User: The target is a DNA-binding protein from Campylobacterota, possibly just one domain: MENAKPINPKKEKDATRLTTSKLAAQLEMKTNELNKKLVLLGYLEKKNKNFYLTQEGKKAGGTTKSTGTRAYVLWDASMLEKLKEPMA
The starting design is a 78-residue minibinder: SAEMMIRRTSKNILEYLWREPEYDPEKIARRIVRENRRLARRAGMSHNKFIEIVADVAMDYDDGEAIAKLERFMRKLL

In silico complex, binder last:
Amino acid sequence: MENAKPINPKKEKDATRLTTSKLAAQLEMKTNELNKKLVLLGYLEKKNKNFYLTQEGKKAGGTTKSTGTRAYVLWDASMLEKLKEPMA
Amino acid sequence: SAEMMIRRTSKNILEYLWREPEYDPEKIARRIVRENRRLARRAGMSHNKFIEIVADVAMDYDDGEAIAKLERFMRKLL
């Protein structure tokens, strides 16, 4: 019953969270292609060589995390459905 | 320059390995070190500088969690 649950961000106990690279793999994209798409959608912004989560990205299900030396974003798995929508 | 060649080689490795069934930062680190170690040594490049160059390239391909693992594995190999 568990777990392969639908992407429901209101379930805050949802254990299905993906780094950008894991999200990209499920979309069959390279991570850099997904980063560019996320910038175009307004969920990330690129400053120099780094990608930063925007307020819209936080609303969409992104959370900034750190390994101690590097920041990264964990996305709700609900992002899979949002990212399958065609871009303009 | 040695830095530019390391960047080019690392970019090629990262682009090639993304389609592997098992994406693995340790495998990537082994390949990058194997392909570039001699060049980095001949250029007098410190291990930290070598890792810095590779991590900088990897920021275009991976998230920070994967890059931190890549850096850690490179430190173990060097």
């Amino acid at each position: 019953m568990e777990n392969a649950k639908p992407i429901n961000p209101k379930k805050e106990k949802d254990a299905t969270r993906l780094t950008t690279s894991k999200l990209a793999a499920q979309l069959e994209m390279k991570t850099n292609e997904l980063n560019k798409k996320l910038v175009l959608l307004g969920y990330l912004e690129k400053k120099n060589k780094n990608f930063y989560l925007t307020q819209e990205g936080k609303k969409a299900g992104g959370t900034t995390k750190s390994t101690g030396t590097r920041a990264y974003v964990l996305w709700d798995a609900s992002m899979l459905e949002k990212l399958k929508e065609p871009m303009a | 320059s040695a830095e530019m060649m390391i960047r080019r080689t690392s970019k090629n490795i990262l682009e090639y390995l993304w389609r592997e069934p098992e994406y693995d930062p340790e495998k990537i680190a082994r390949r990058i070190v194997r392909e570039n170690r001699r060049l980095a040594r001949r250029a007098g490049m410190s291990h930290n500088k070598f890792i810095e160059i590779v991590a900088d390239v990897a920021m275009d391909y991976d998230d920070g969690e994967a890059i931190a693992k890549l850096e850690r594995f490179m430190r173990k190999l060097l």
Where does it sit?

Expert: Binder helix 1 meets target Lys30, Thr31 and Asn32. Helix 3 reaches target Lys49, the following loop meets target Thr20 and Ser21, and helix 4 lies against target strand residues including Thr19, Arg70 and Tyr72. All structures and outcomes here are computed predictions, not measurements. Each mutant is compared with the parent sequence, the best binder so far.

User: What do Glu15Asp, Asp63Asn and Glu65Gln do?

Expert: Binder Glu15 grazes target Lys30, Asp63 hydrogen-bonds to target Thr20 and Ser21, and Glu65 rests against target Thr19, Thr67 and Tyr72. Computed binding goes down. No reliable pose emerges; neutralizing two acids may disturb the polar contacts.

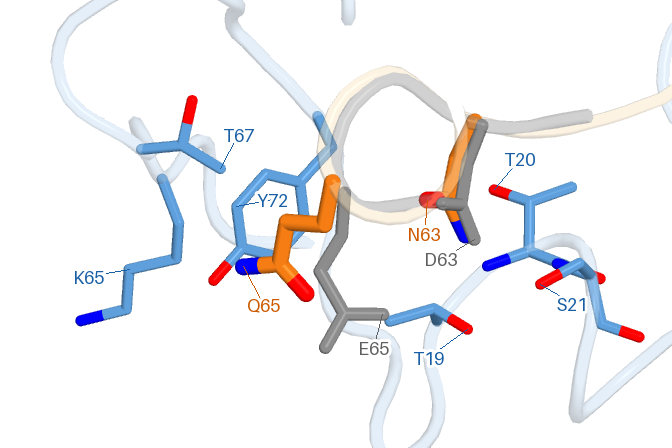
Asp63Asn and Glu65Gln are overlaid on the parent pose near target Thr19, Ser21 and Tyr72, with old side chains gray, new ones orange and target residues blue. In every panel, a dashed line is a polar contact in that particular model; the text counts only contacts that most of the models share.

User: And Met59Phe, Asp62Thr and Ala68Ser?

Expert: Binder Met59 contacts target Lys49, Asp62 brushes target Ser21 and Thr31, and Ala68 meets target Thr67. This mutant is inferior by the score. Its placement is uncertain, leaving the cause unclear.

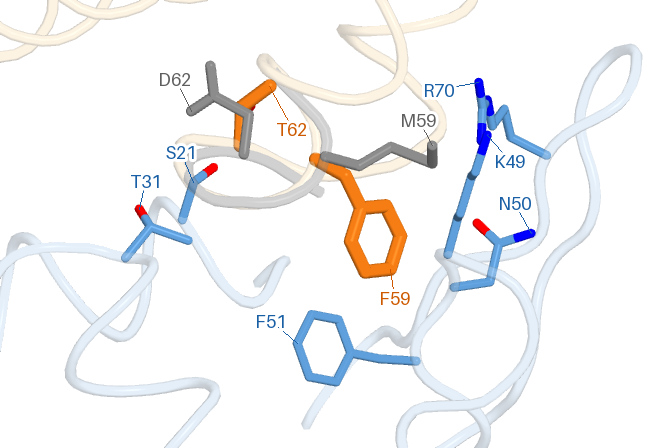
Met59Phe and Asp62Thr appear with target Ser21, Thr31 and Lys49.

User: How about Asp56Pro, Asp60Leu and Asp62Asn?

Expert: Binder Asp56 forms a salt bridge with target Lys49, Asp60 skims target Asn32 and Lys46, and Asp62 makes only glancing contact. The modelled interface deteriorates. There is no dependable pose, though proline plausibly disrupts helix 3.

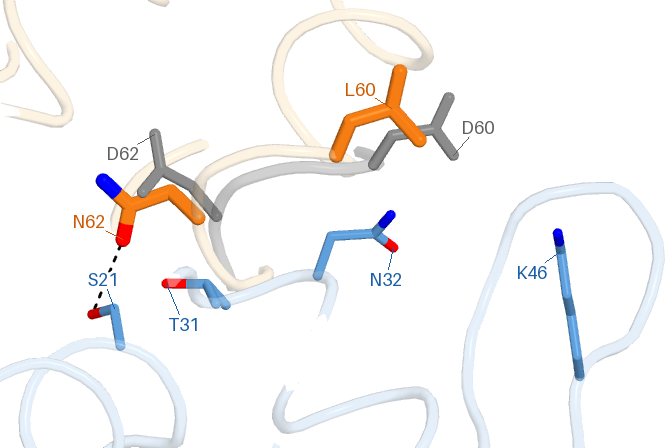
Asp60Leu and Asp62Asn are shown with target Ser21, Asn32 and Lys46.

User: What about Trp18Ile?

Expert: Binder Trp18, in helix 1, lies against target Lys30, Thr31 and Asn32. Computed binding is about level, and the parent sequence stays. The mutant cannot be placed reliably, so contacts offer no explanation.

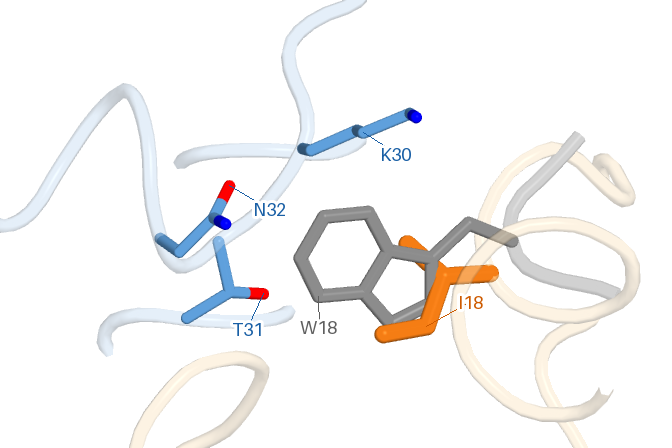
Trp18Ile is overlaid on the parent pose beside target Lys30, Thr31 and Asn32.

User: And Glu15Arg, Asp60Gly and Ile67Val?

Expert: Binder Glu15 and Asp60 touch the target lightly, while Ile67 leans on target Arg70. By the score, the mutant is inferior. Its pose is unresolved; arginine might repel target Lys30, and glycine might loosen helix 3.

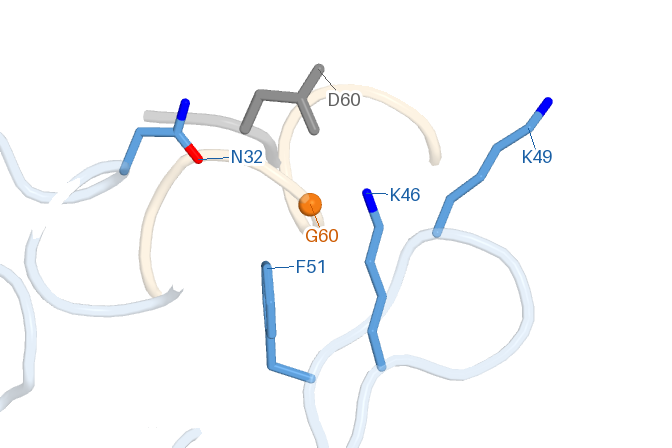
Asp60Gly appears with target Asn32 and Lys46.

User: What happens with Thr9Ile, Pro21Lys and Arg37Lys?

Expert: These binder positions, in helix 1, a loop and helix 2, have no steady target contact. The modelled interface improves, and this becomes the parent sequence. Only Lys21 reaches the target, grazing its Glu28. Elsewhere, binder Glu15 gains a salt bridge to target Lys30, Tyr23 settles against target Ala25, and Asp60 gains a backbone hydrogen bond to target Asn32. The benefit may be indirect, through altered seating of the binder.

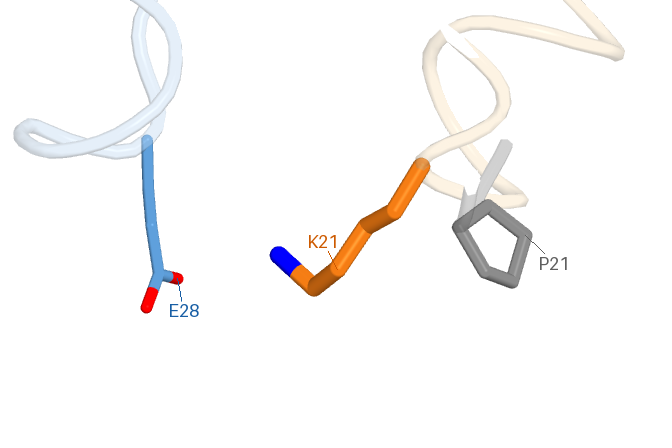
Pro21Lys is shown with target Glu28.

User: How do Trp18His, Asp56Tyr and Glu71Trp fare?

Expert: Binder Trp18 covers target Met29 and Lys30, while Asp56 and Glu71 pair with target Lys49 and Arg70, respectively. Computed binding goes down sharply. No clear pose remains, perhaps because both salt bridges and a large ring go together.

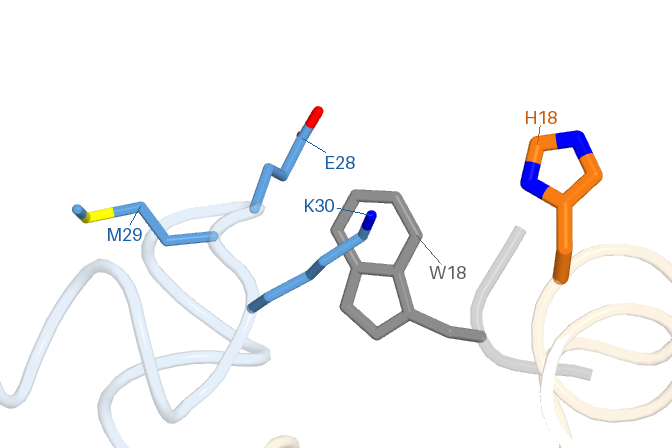
Trp18His is overlaid on the parent pose near target Glu28, Met29 and Lys30.

User: And Glu15Ser alone?

Expert: Binder Glu15 holds the salt bridge to target Lys30. The modelled interface deteriorates greatly. Placement is uncertain, but serine is probably too short and lacks the charge to hold that lysine.

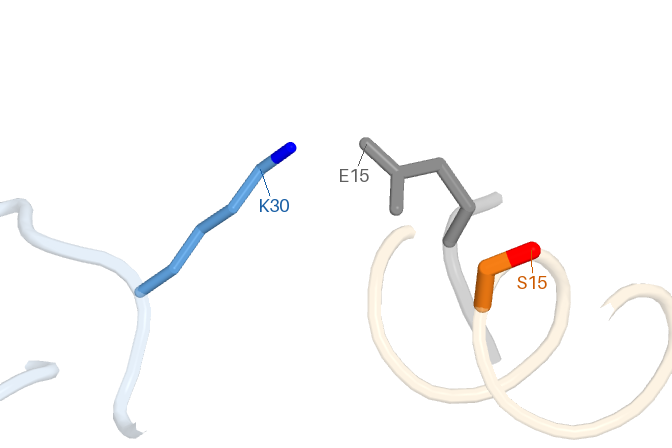
Glu15Ser appears with target Lys30.

User: What of Met59Gln, Asp62Tyr and Asp63Tyr?

Expert: Binder Met59 meets target Lys49, Asp62 brushes target Ser21 and Thr31, and Asp63 hydrogen-bonds to target Thr19, Thr20 and Ser21. The mutant is far inferior by the score. It lacks a trustworthy pose; tyrosine likely cannot reproduce Asp63's compact hydrogen-bond network.

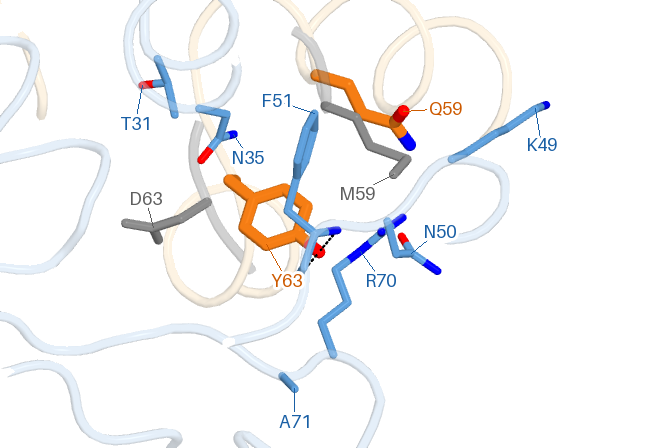
Asp63Tyr and Met59Gln are drawn with target Thr31, Lys49 and Arg70.

User: And Asp60Trp, Tyr61Trp and Asp63His?

Expert: Binder Asp60 and Tyr61 make backbone hydrogen bonds to target Asn32 and Thr31, respectively, and Asp63 holds its network around target Ser21. Computed binding goes far down. The pose is undetermined; larger rings may crowd this closely fitted stretch.

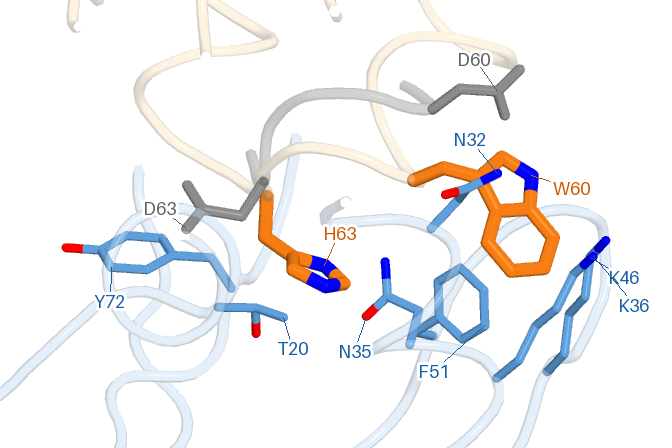
Asp63His and Asp60Trp appear with target Thr20, Asn32 and Tyr72.

User: What does Asp62Phe do?

Expert: Binder Asp62, in the loop, only skims target Ser21 and Thr31. This mutant is superior by the score and becomes the parent sequence. Phenylalanine touches them just as lightly, but binder Glu65 regains contact with target Thr19. Removing a charge beside Asp63 and Glu65 may help the loop settle.

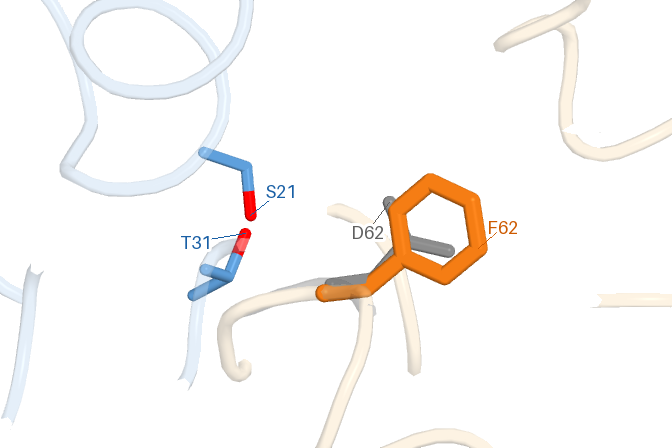
Asp62Phe is shown with target Ser21 and Thr31.

User: How about Glu20Asn, His47Asn and Asp60Glu?

Expert: Of these binder residues, only Asp60 has a steady partner, target Asn32. Computed binding goes up, and all three changes carry forward. Glu60 keeps that contact, adding a salt bridge to target Lys30 and a backbone hydrogen bond to target Thr31, although binder Lys11 now brings a like charge near that lysine. Neither asparagine makes steady contact. Glutamate's extra reach plausibly helps, but its effect is not isolated.

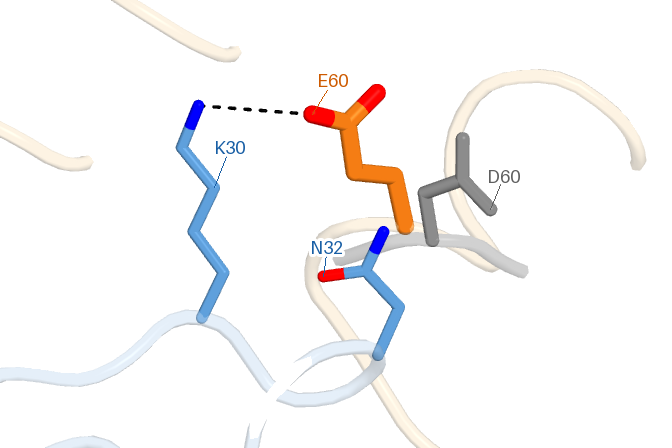
Asp60Glu appears with target Lys30 and Asn32.

User: And Ala55Tyr, Glu60Asp and Glu71Ile?

Expert: Binder Ala55 grazes target Arg70, while Glu60 and Glu71 pair with target Lys30 and Arg70. The modelled interface deteriorates severely, with no reliable pose. Earlier parents accommodate Asp60, so the changes near target Arg70 probably contribute.

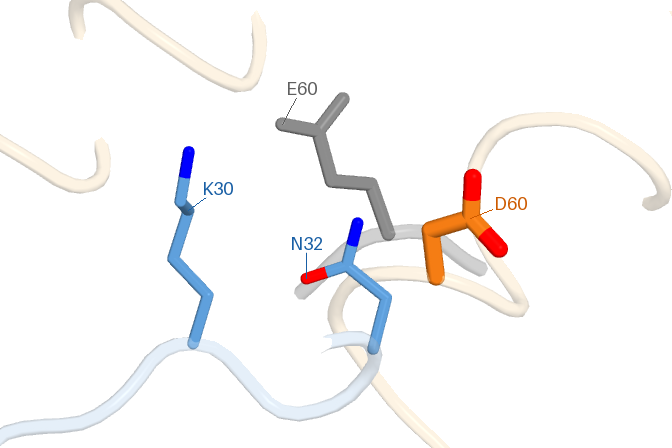
Glu60Asp is drawn with target Lys30 and Asn32.

User: What about Glu15Ile?

Expert: Binder Glu15 still pairs with target Lys30. By the score, this mutant is far inferior. Isoleucine makes no steady contact, and binder Lys11 no longer sits near target Lys30. As with serine, losing the salt bridge is the likely cost.

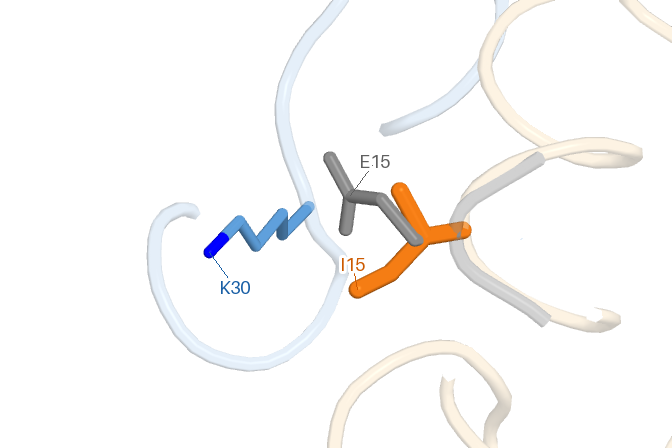
Glu15Ile is shown with target Lys30.

User: And Glu15Gln, Ile67Met and Glu71Asp?

Expert: Binder Glu15 bridges to target Lys30, while Ile67 and Glu71 engage target Arg70. Computed binding goes down steeply. Placement is unreliable; neutralizing one acid and shortening another may compromise both salt bridges.

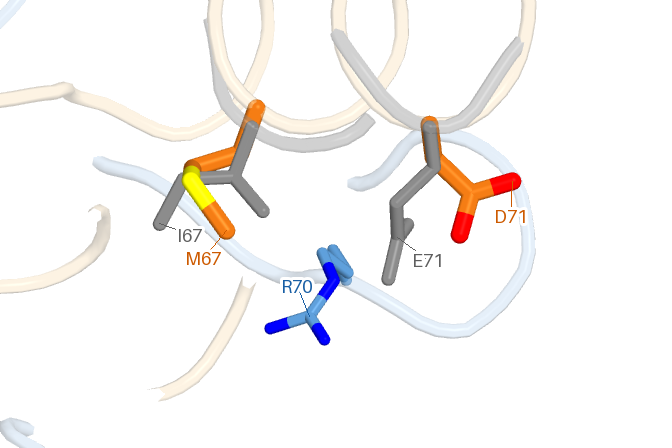
Glu71Asp and Ile67Met are overlaid on the parent pose beside target Arg70.

User: What do Tyr23Arg, Met59Gln and Arg72Lys do?

Expert: Binder Tyr23 rests on target Ala25, Met59 brushes target Asn32 and Lys49, and Arg72 grazes target Thr67. The modelled interface deteriorates. Arg23 only skims the alanine, Gln59 makes light contacts that now include target Arg70, and Lys72 has no steady partner. Lost aromatic packing may be responsible.

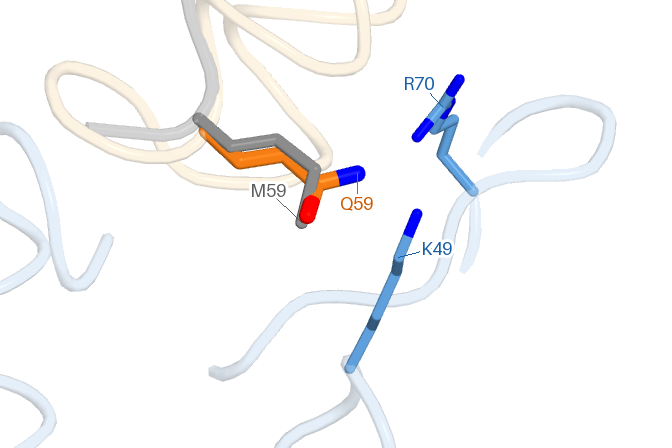
Met59Gln appears with target Lys49 and Arg70.

User: And Trp18Ile on this parent sequence?

Expert: Binder Trp18 now spans target Glu28, Met29 and Lys30. Computed binding goes far down, and no dependable pose emerges. The same change is neutral in the starting design, suggesting that the broad ring matters once it lies along this target loop.

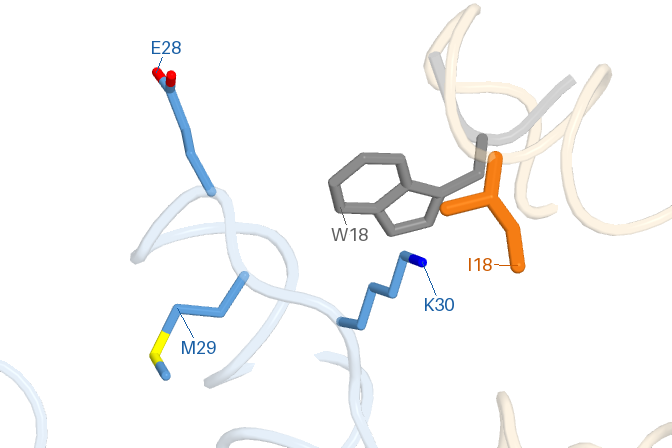
Trp18Ile is drawn with target Glu28, Met29 and Lys30.

User: Which design is best overall?

Expert: It carries Thr9Ile, Glu20Asn, Pro21Lys, Arg37Lys, His47Asn, Asp60Glu and Asp62Phe, has a confidently predicted interface, and is far superior to the start by the score: SAEMMIRRISKNILEYLWRNKEYDPEKIARRIVRENKRLARRAGMSNNKFIEIVADVAMEYFDGEAIAKLERFMRKLL

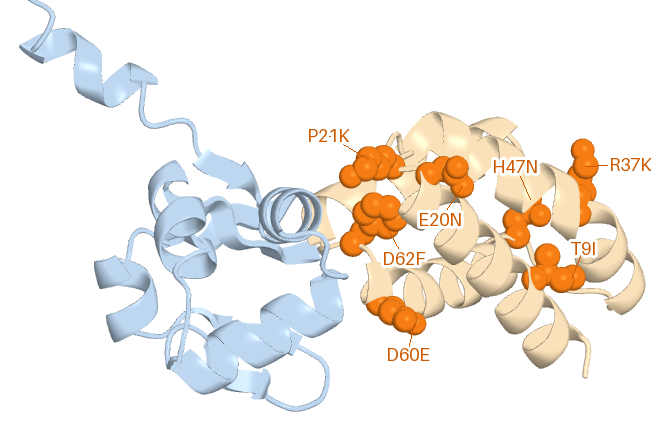
The final complex shows the target pale blue, the binder pale orange and the changed side chains as orange spheres.

User: What does this target want from a binder?

Expert: The predictions favor surrounding target Lys30 with glutamates at binder positions 15 and 60 and the aromatic rings of Trp18 and Tyr61. Single changes support Glu15 and Trp18 directly, along with phenylalanine over aspartate at 62.

On the less direct evidence of grouped changes, they favor a compact Asp63 for hydrogen bonds to target Thr19, Thr20 and Ser21, and Tyr23 against target Ala25. In binder helix 4, they favor Glu65 against target Thr19 and Tyr72, and nonpolar Ile67 and Ala68 plus acidic Glu71 around target Arg70.

They argue against removing the charge at binder position 15 or shrinking Trp18 in the final setting, and more tentatively against rings at 63, losing Glu71, or placing proline or glycine in helix 3.